Biochemist: The target is a helix-turn-helix transcriptional regulator from Bacteroidales: MIFTDKSLATPDVVRILGERFRDYRMRLRLTRKEVSVAASIGMTTLYKFETGNMTDISFRTLFRLLRVIGLGENWKQLLPELPESPESPYLYDDNDKKMQRVRHSKK

The starting design is a 92-residue minibinder: MSLEEMRAALVEHIERLRQFFKGDKEFGKAAFTIVVDRVPDISEDLAKEMAQAAVDEDYARFLELLGQLSEQEQRDIYEEFEDFVESYEAEQ

Modelled complex:
């Protein structure tokens, strides 16, 4: 959590991600052509992303790009799974089984 | 492809790529980016001079500056320009 009014607008976040992606790509010695083929996106789209000439990017495209540079698991840090809620829908009383025990399975 | 043939084809690619950019600033940024991406150790001044030569359509100067780079670096720059032209032409 960041208690701040410094949240960036979407185009600024996309620009920063593009700049960072270019740094990763170049460190891995990948050409734009190689990435565009591996991620199934246009080379001009990748150029615009990397150079800050793009105001948004689809999650599908971003995810494909992250996988190419070996960061395909990073989505887990964007929206982590919450801990199990004490108020989760064990709407039954104490006699009812928890969802994870025998919720849907029969024998 | 001989180095001489590559250098002539490179000029043609630069000319064709220019047509996909709205103006000199945008094209100059693209030319600069191509050079620094494929030759990361290039001096900033040399990359800027090459980009300006491309913008000015001074291809003799561009090739003179390119000649300061190794043959492999020259081929890498050529390939990137070629790939950009092909991509822009295909995506229009």
């Amino acid at each position: 959590m960041i208690f701040t009014d410094k949240s960036l607008a979407t185009p600024d976040v996309v620009r920063i991600l593009g700049e960072r992606f270019r740094d990763y790509r170049m460190r891995l010695r990948l050409t734009r052509k190689e990435v565009s083929v591996a991620a199934s996106i246009g080379m001009t789209t990748l150029y615009k992303f990397e150079t800050g000439n793009m105001t948004d990017i689809s999650f599908r495209t971003l995810f494909r790009l992250l996988r190419v540079i070996g960061l395909g698991e990073n989505w887990k840090q964007l929206l982590p799974e919450l801990p199990e809620s004490p108020e989760s829908p064990y709407l039954y009383d104490d006699n009812d089984k928890k969802m994870q025990r025998v919720r849907h399975s029969k024998k | 492809m001989s180095l001489e043939e590559m250098r002539a084809a490179l000029v043609e690619h630069i000319e064709r790529l220019r047509q996909f950019f709205k103006g000199d600033k945008e094209f100059g940024k693209a030319a600069f980016t191509i050079v620094v991406d494929r030759v990361p150790d290039i001096s900033e001044d040399l990359a800027k001079e090459m980009a300006q030569a491309a913008v000015d359509e001074d291809y003799a100067r561009f090739l003179e500056l390119l000649g300061q780079l190794s043959e492999q670096e020259q081929r890498d720059i050529y390939e990137e320009f070629e790939d950009f032209v092909e991509s822009y032409e295909a995506e229009q």

How does it sit on the target?

Structural biologist: All the structures and binding effects here are computed, not measured. The binder mainly uses helices 2 and 5. On helix 2, D37 forms salt bridges with target R22, R25 and R32, T33 rests against target Y47, and K29 hydrogen-bonds to the backbone of target T51. Loop residue P40 meets target M26. On helix 5, E80 pairs with target R32, while D83, F84, Y88 and E91 together cover target R32, K33, M43, T44 and Y47.

Biochemist: Each trial mutates the best binder so far, the parent. With A30L, does the binder become less sticky toward the target?

Structural biologist: No, it is predicted to become much stickier, and this variant becomes the parent. A30, on helix 2, only grazes target Y47. Leucine packs against that tyrosine and adds a hydrogen bond from its own backbone. Better coverage of the aromatic ring probably outweighs binder D83 losing touch with target M43.

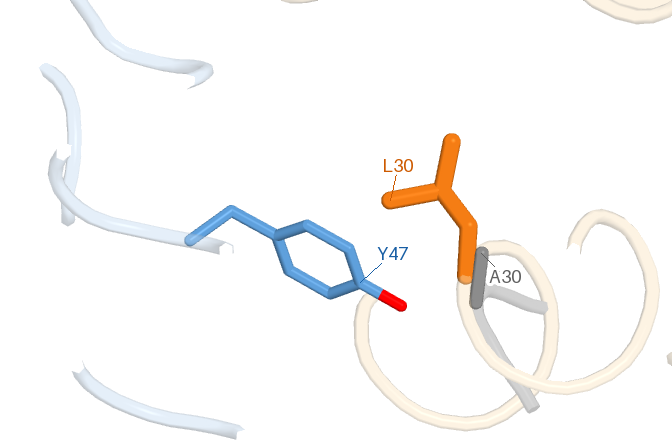
A30L beside target Y47, with the old side chain gray, the new one orange and target residues blue. Here and below, any dashes link polar atoms that lie close in one sampled model; some don't hold up in repeat predictions, and the text doesn't count them.

Biochemist: Should V36T be considered a gain-of-binding variant?

Structural biologist: No, it loses predicted binding, so the parent stays. V36, on helix 2, brushes target R22 and M26, whereas threonine hydrogen-bonds to R22. That bond may not repay the cost of taking a hydroxyl out of water here.

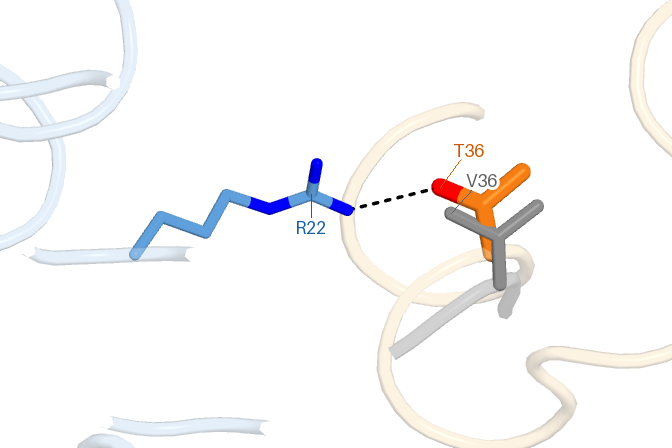
V36T beside target R22.

Biochemist: What verdict would you give D37F?

Structural biologist: Unfavourable; predicted binding goes down sharply. The variant has no reliable placement on the target. Phenylalanine removes the charge that pairs with target R22, R25 and R32, and its ring is presumably a poor substitute among those arginines.

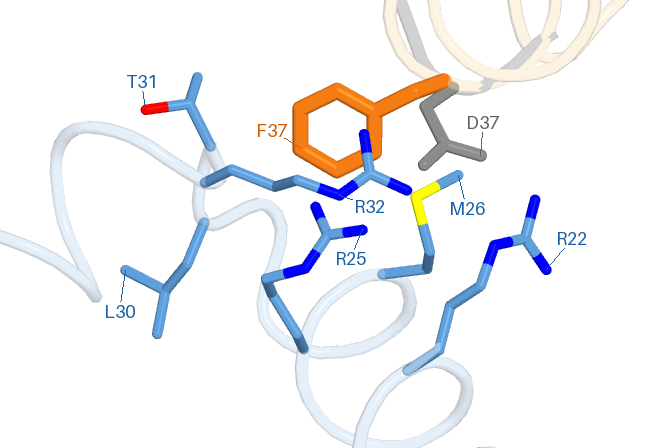
D37F overlaid on the parent's pose, near target R22, R25, M26 and R32.

Biochemist: In the model, do E26I and E91L together tighten or loosen the complex?

Structural biologist: They loosen the modelled complex greatly, leaving its arrangement uncertain. E26, on helix 2, hardly reaches target Y47, while E91, near the end of helix 5, hydrogen-bonds to target T44. Leucine's side chain cannot make that bond, and both mutations remove negative charge, but their effects can't be separated.

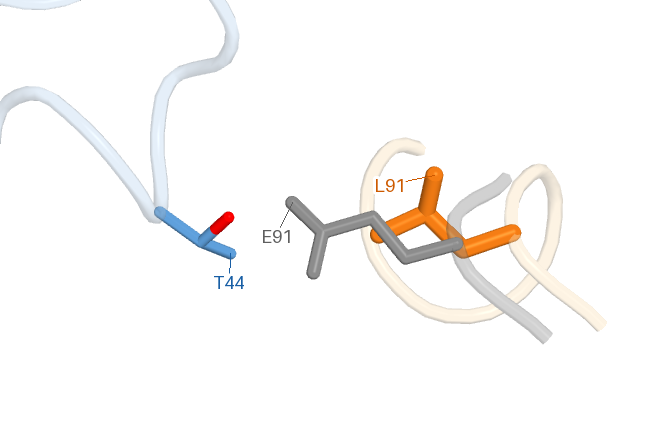
E91L overlaid on the parent's pose, beside target T44.

Biochemist: Does P40I leave the binder's affinity intact?

Structural biologist: No, predicted affinity drops steeply, and no convincing complex emerges. P40 lies against target M26. Isoleucine is also nonpolar, so proline's compact shape or its restraint on the loop may be what matters.

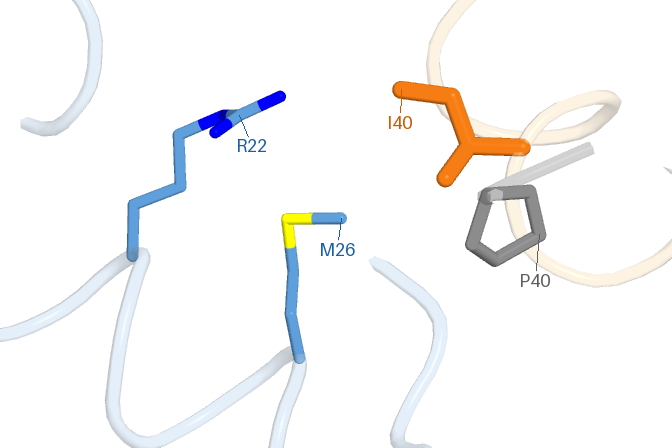
P40I with target R22 and M26.

Biochemist: Does S87M improve binding, or is it a liability?

Structural biologist: It's predicted to be a serious liability. In the parent, S87 on helix 5 nestles against target M43 and hydrogen-bonds to the backbone of M43 and T44. Methionine has no hydroxyl and may be too long for that space, though its contacts can't be assigned reliably.

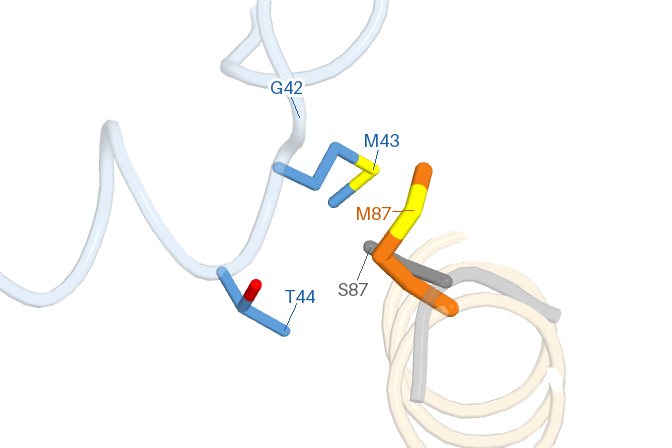
S87M with target G42, M43 and T44.

Biochemist: With D83K and S87V together, does the binder become less sticky?

Structural biologist: Yes, far less sticky in the prediction, with no dependable binding mode. D83 lies against target K33, so lysine would bring like charges together, while valine removes the hydroxyl of binder S87. Either mutation, or both, could be responsible.

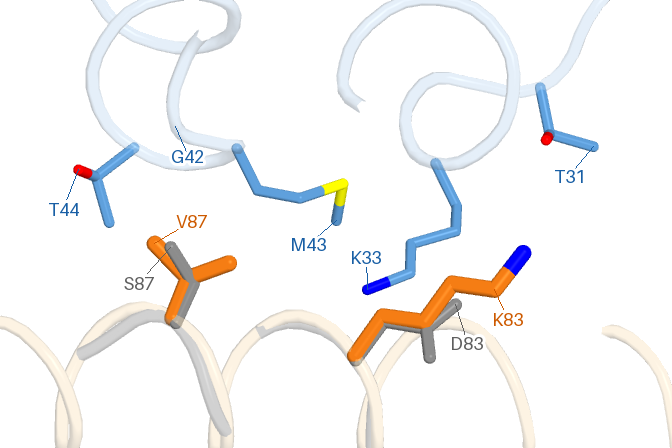
D83K and S87V overlaid on the parent's pose, near target K33, M43 and T44.

Biochemist: Is D83Q a gain-of-binding variant?

Structural biologist: No, it is expected to lose binding. Glutamine keeps the contact with target K33 and reaches target M43, but binder S87 loses its packing on M43. Giving up a negative charge beside the lysine may also cost something.

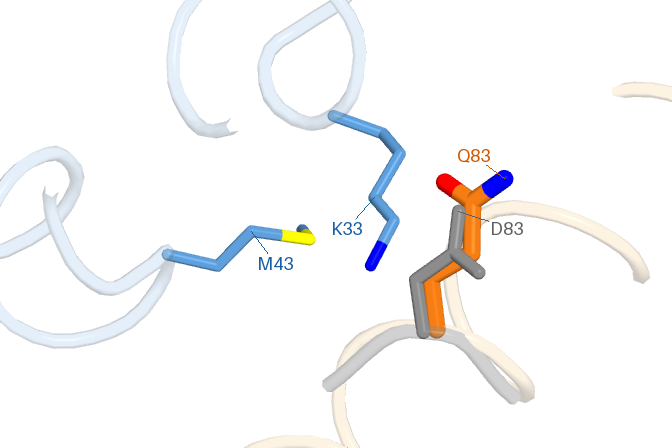
D83Q with target K33 and M43.

Biochemist: What is your verdict on T33S?

Structural biologist: Favourable; computed binding goes up, and T33S joins A30L in the parent. Threonine leans on target Y47, whereas serine hydrogen-bonds to target R32. Dropping the methyl group may free the hydroxyl to face the arginine. The gain comes even though binder K29 loses its bond to target T51.

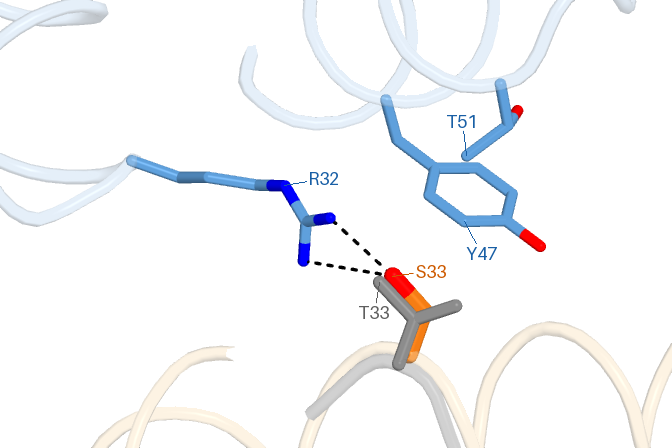
T33S with target R32, Y47 and T51.

Biochemist: Does E91R tighten or loosen the complex?

Structural biologist: It loosens the modelled complex considerably. Both side chains touch and hydrogen-bond to target T44, so the contacts don't explain it. One possibility is that a positive charge suits this arginine-rich target face poorly.

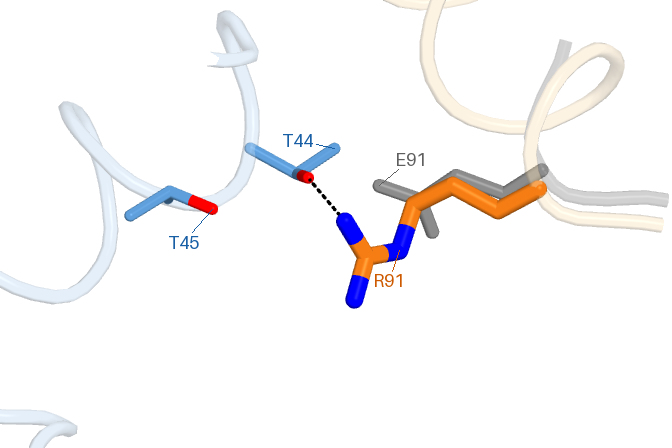
E91R with target T44 and T45.

Biochemist: Is affinity intact with P40Y?

Structural biologist: No, predicted affinity falls a long way, and the binder's position becomes uncertain. Like isoleucine, tyrosine fails to stand in for proline against target M26, again suggesting that loop shape matters more than added nonpolar surface.

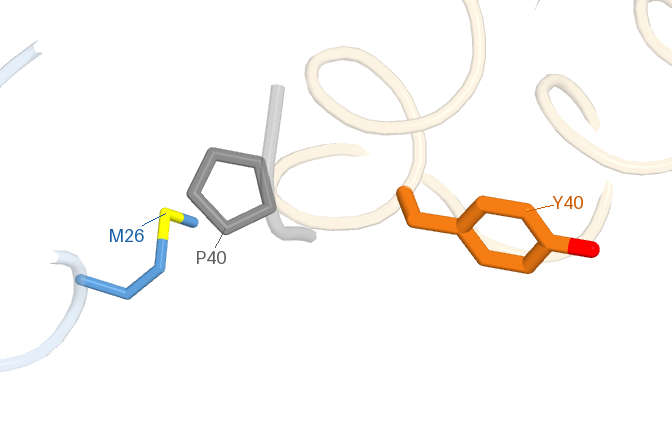
P40Y overlaid on the parent's pose, beside target M26.

Biochemist: Is D37E an improvement or a liability?

Structural biologist: A predicted liability. Glutamate keeps the salt bridges to target R22, R25 and R32 and avoids aspartate's close approach to target E50. Helix 5 even gains contacts with target M43 and T44, but binder P40 comes away from target M26. The longer side chain may shift how the binder sits.

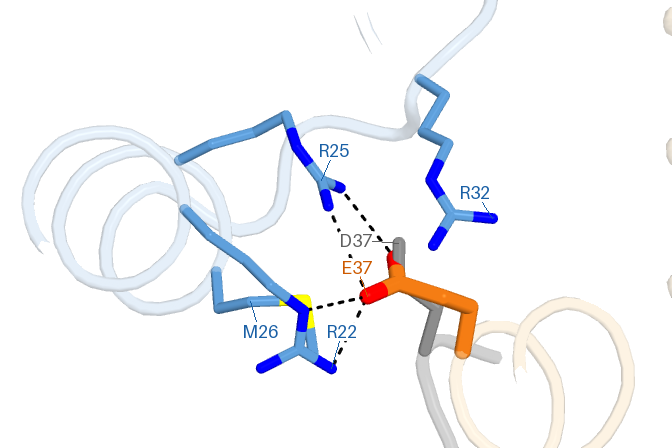
D37E with target R22, R25, M26 and R32.

Biochemist: Does E80Y make the binder less sticky?

Structural biologist: Yes, it is predicted to be much less sticky, and its docking is unclear. E80 ties helix 5 to target R32 through a salt bridge, which a bulky, neutral tyrosine cannot form. That is the likely cost.

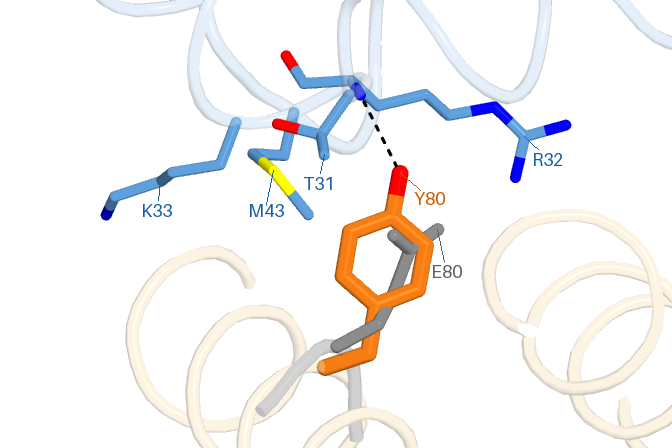
E80Y with target T31, R32, K33 and M43.

Biochemist: Should K29D with V36T count as a gain-of-binding variant?

Structural biologist: Yes, it gains predicted binding, and both mutations enter the parent. Binder position 29 only skims target Y47 before and after. T36 hydrogen-bonds to target R22, which valine scarcely reaches, and the backbone of binder S33 now bonds to R22 too. Aspartate may suit the target's positive charge better than lysine. V36T alone fares worse in the earlier trial, but that parent has T33, so neither mutation can take sole credit.

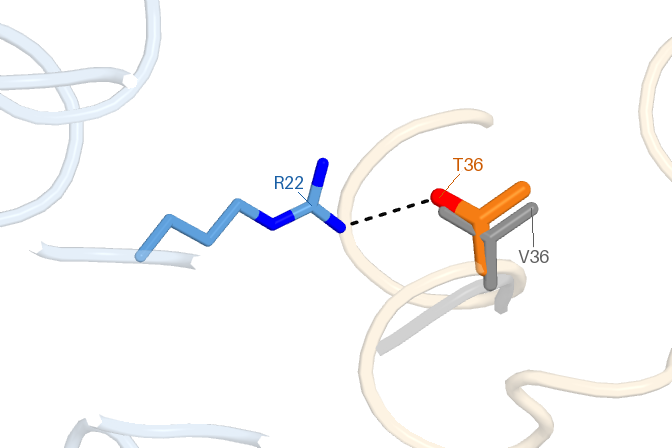
V36T beside target R22.

Biochemist: What verdict does S33D get?

Structural biologist: Unfavourable; modelled binding goes down. Aspartate replaces serine's hydrogen bonds to target R22 and R32 with salt bridges and, like serine in this parent, touches target Y47. However, binder T36 loses its bond to R22, and binder F84 its packing on R32. The new charge may compete for arginines that are already engaged.

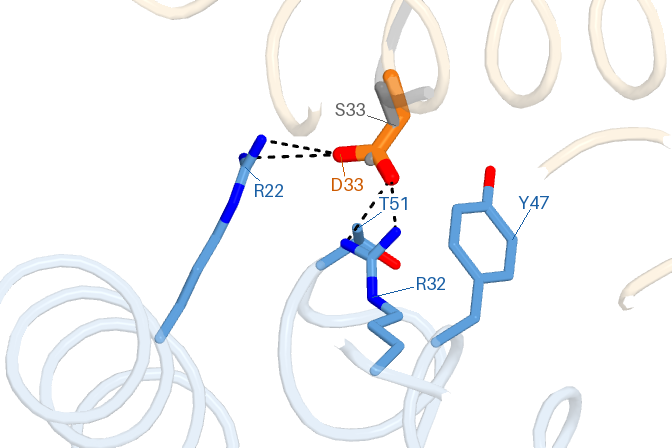
S33D with target R22, R32, Y47 and T51.

Biochemist: Does S87L tighten or loosen the complex?

Structural biologist: It loosens the predicted complex greatly. Serine here touches target M43, while leucine also reaches target T44, and binder D83 gains a salt bridge to target K33. But binder E91 loses its hold on T44, and binder F84 leaves target R32. The extra bulk probably displaces that stretch of helix 5.

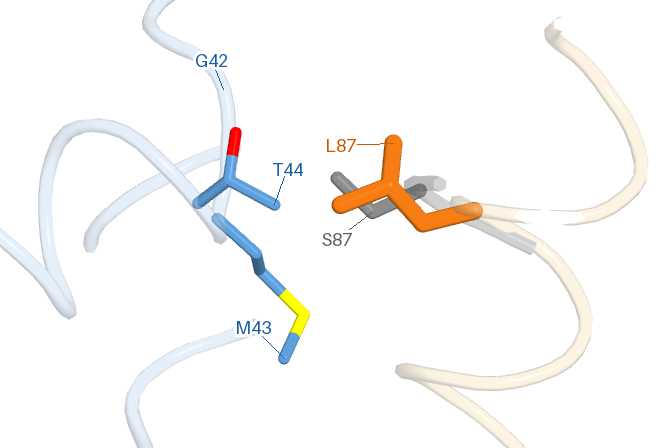
S87L with target G42, M43 and T44.

Biochemist: Which design ranks best overall?

Structural biologist: The one carrying K29D, A30L, T33S and V36T. It is predicted to bind far better than the start, with a confidently modelled interface. Its sequence is: MSLEEMRAALVEHIERLRQFFKGDKEFGDLAFSIVTDRVPDISEDLAKEMAQAAVDEDYARFLELLGQLSEQEQRDIYEEFEDFVESYEAEQ

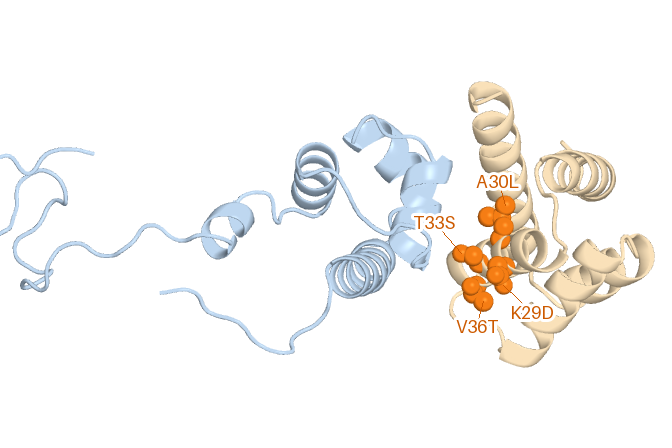
The whole final complex, with the target pale blue, the binder pale orange and side chains that differ from the start as orange spheres.

Biochemist: So what does this target want from a binder?

Structural biologist: The predictions favour acidic side chains placed precisely against its arginines: binder D37 among target R22, R25 and R32, and binder E80 at R32. Nearby, they favour the small hydroxyl-bearing S33, while T36 comes out ahead only in the company of D29 and S33. For packing, they favour binder L30 against target Y47 and proline at binder position 40 against target M26. Binder F84 and Y88 supply aromatic contacts, though no trial varies them. The rest of helix 5 does best with D83 beside target K33, a small serine at 87 against target M43, and E91 at target T44.

The predictions argue against replacing the binder's interface acids with neutral or positive residues, lengthening D37, and adding bulk at 40 or 87. They also caution against a new salt bridge or packing contact that comes at the expense of existing ones.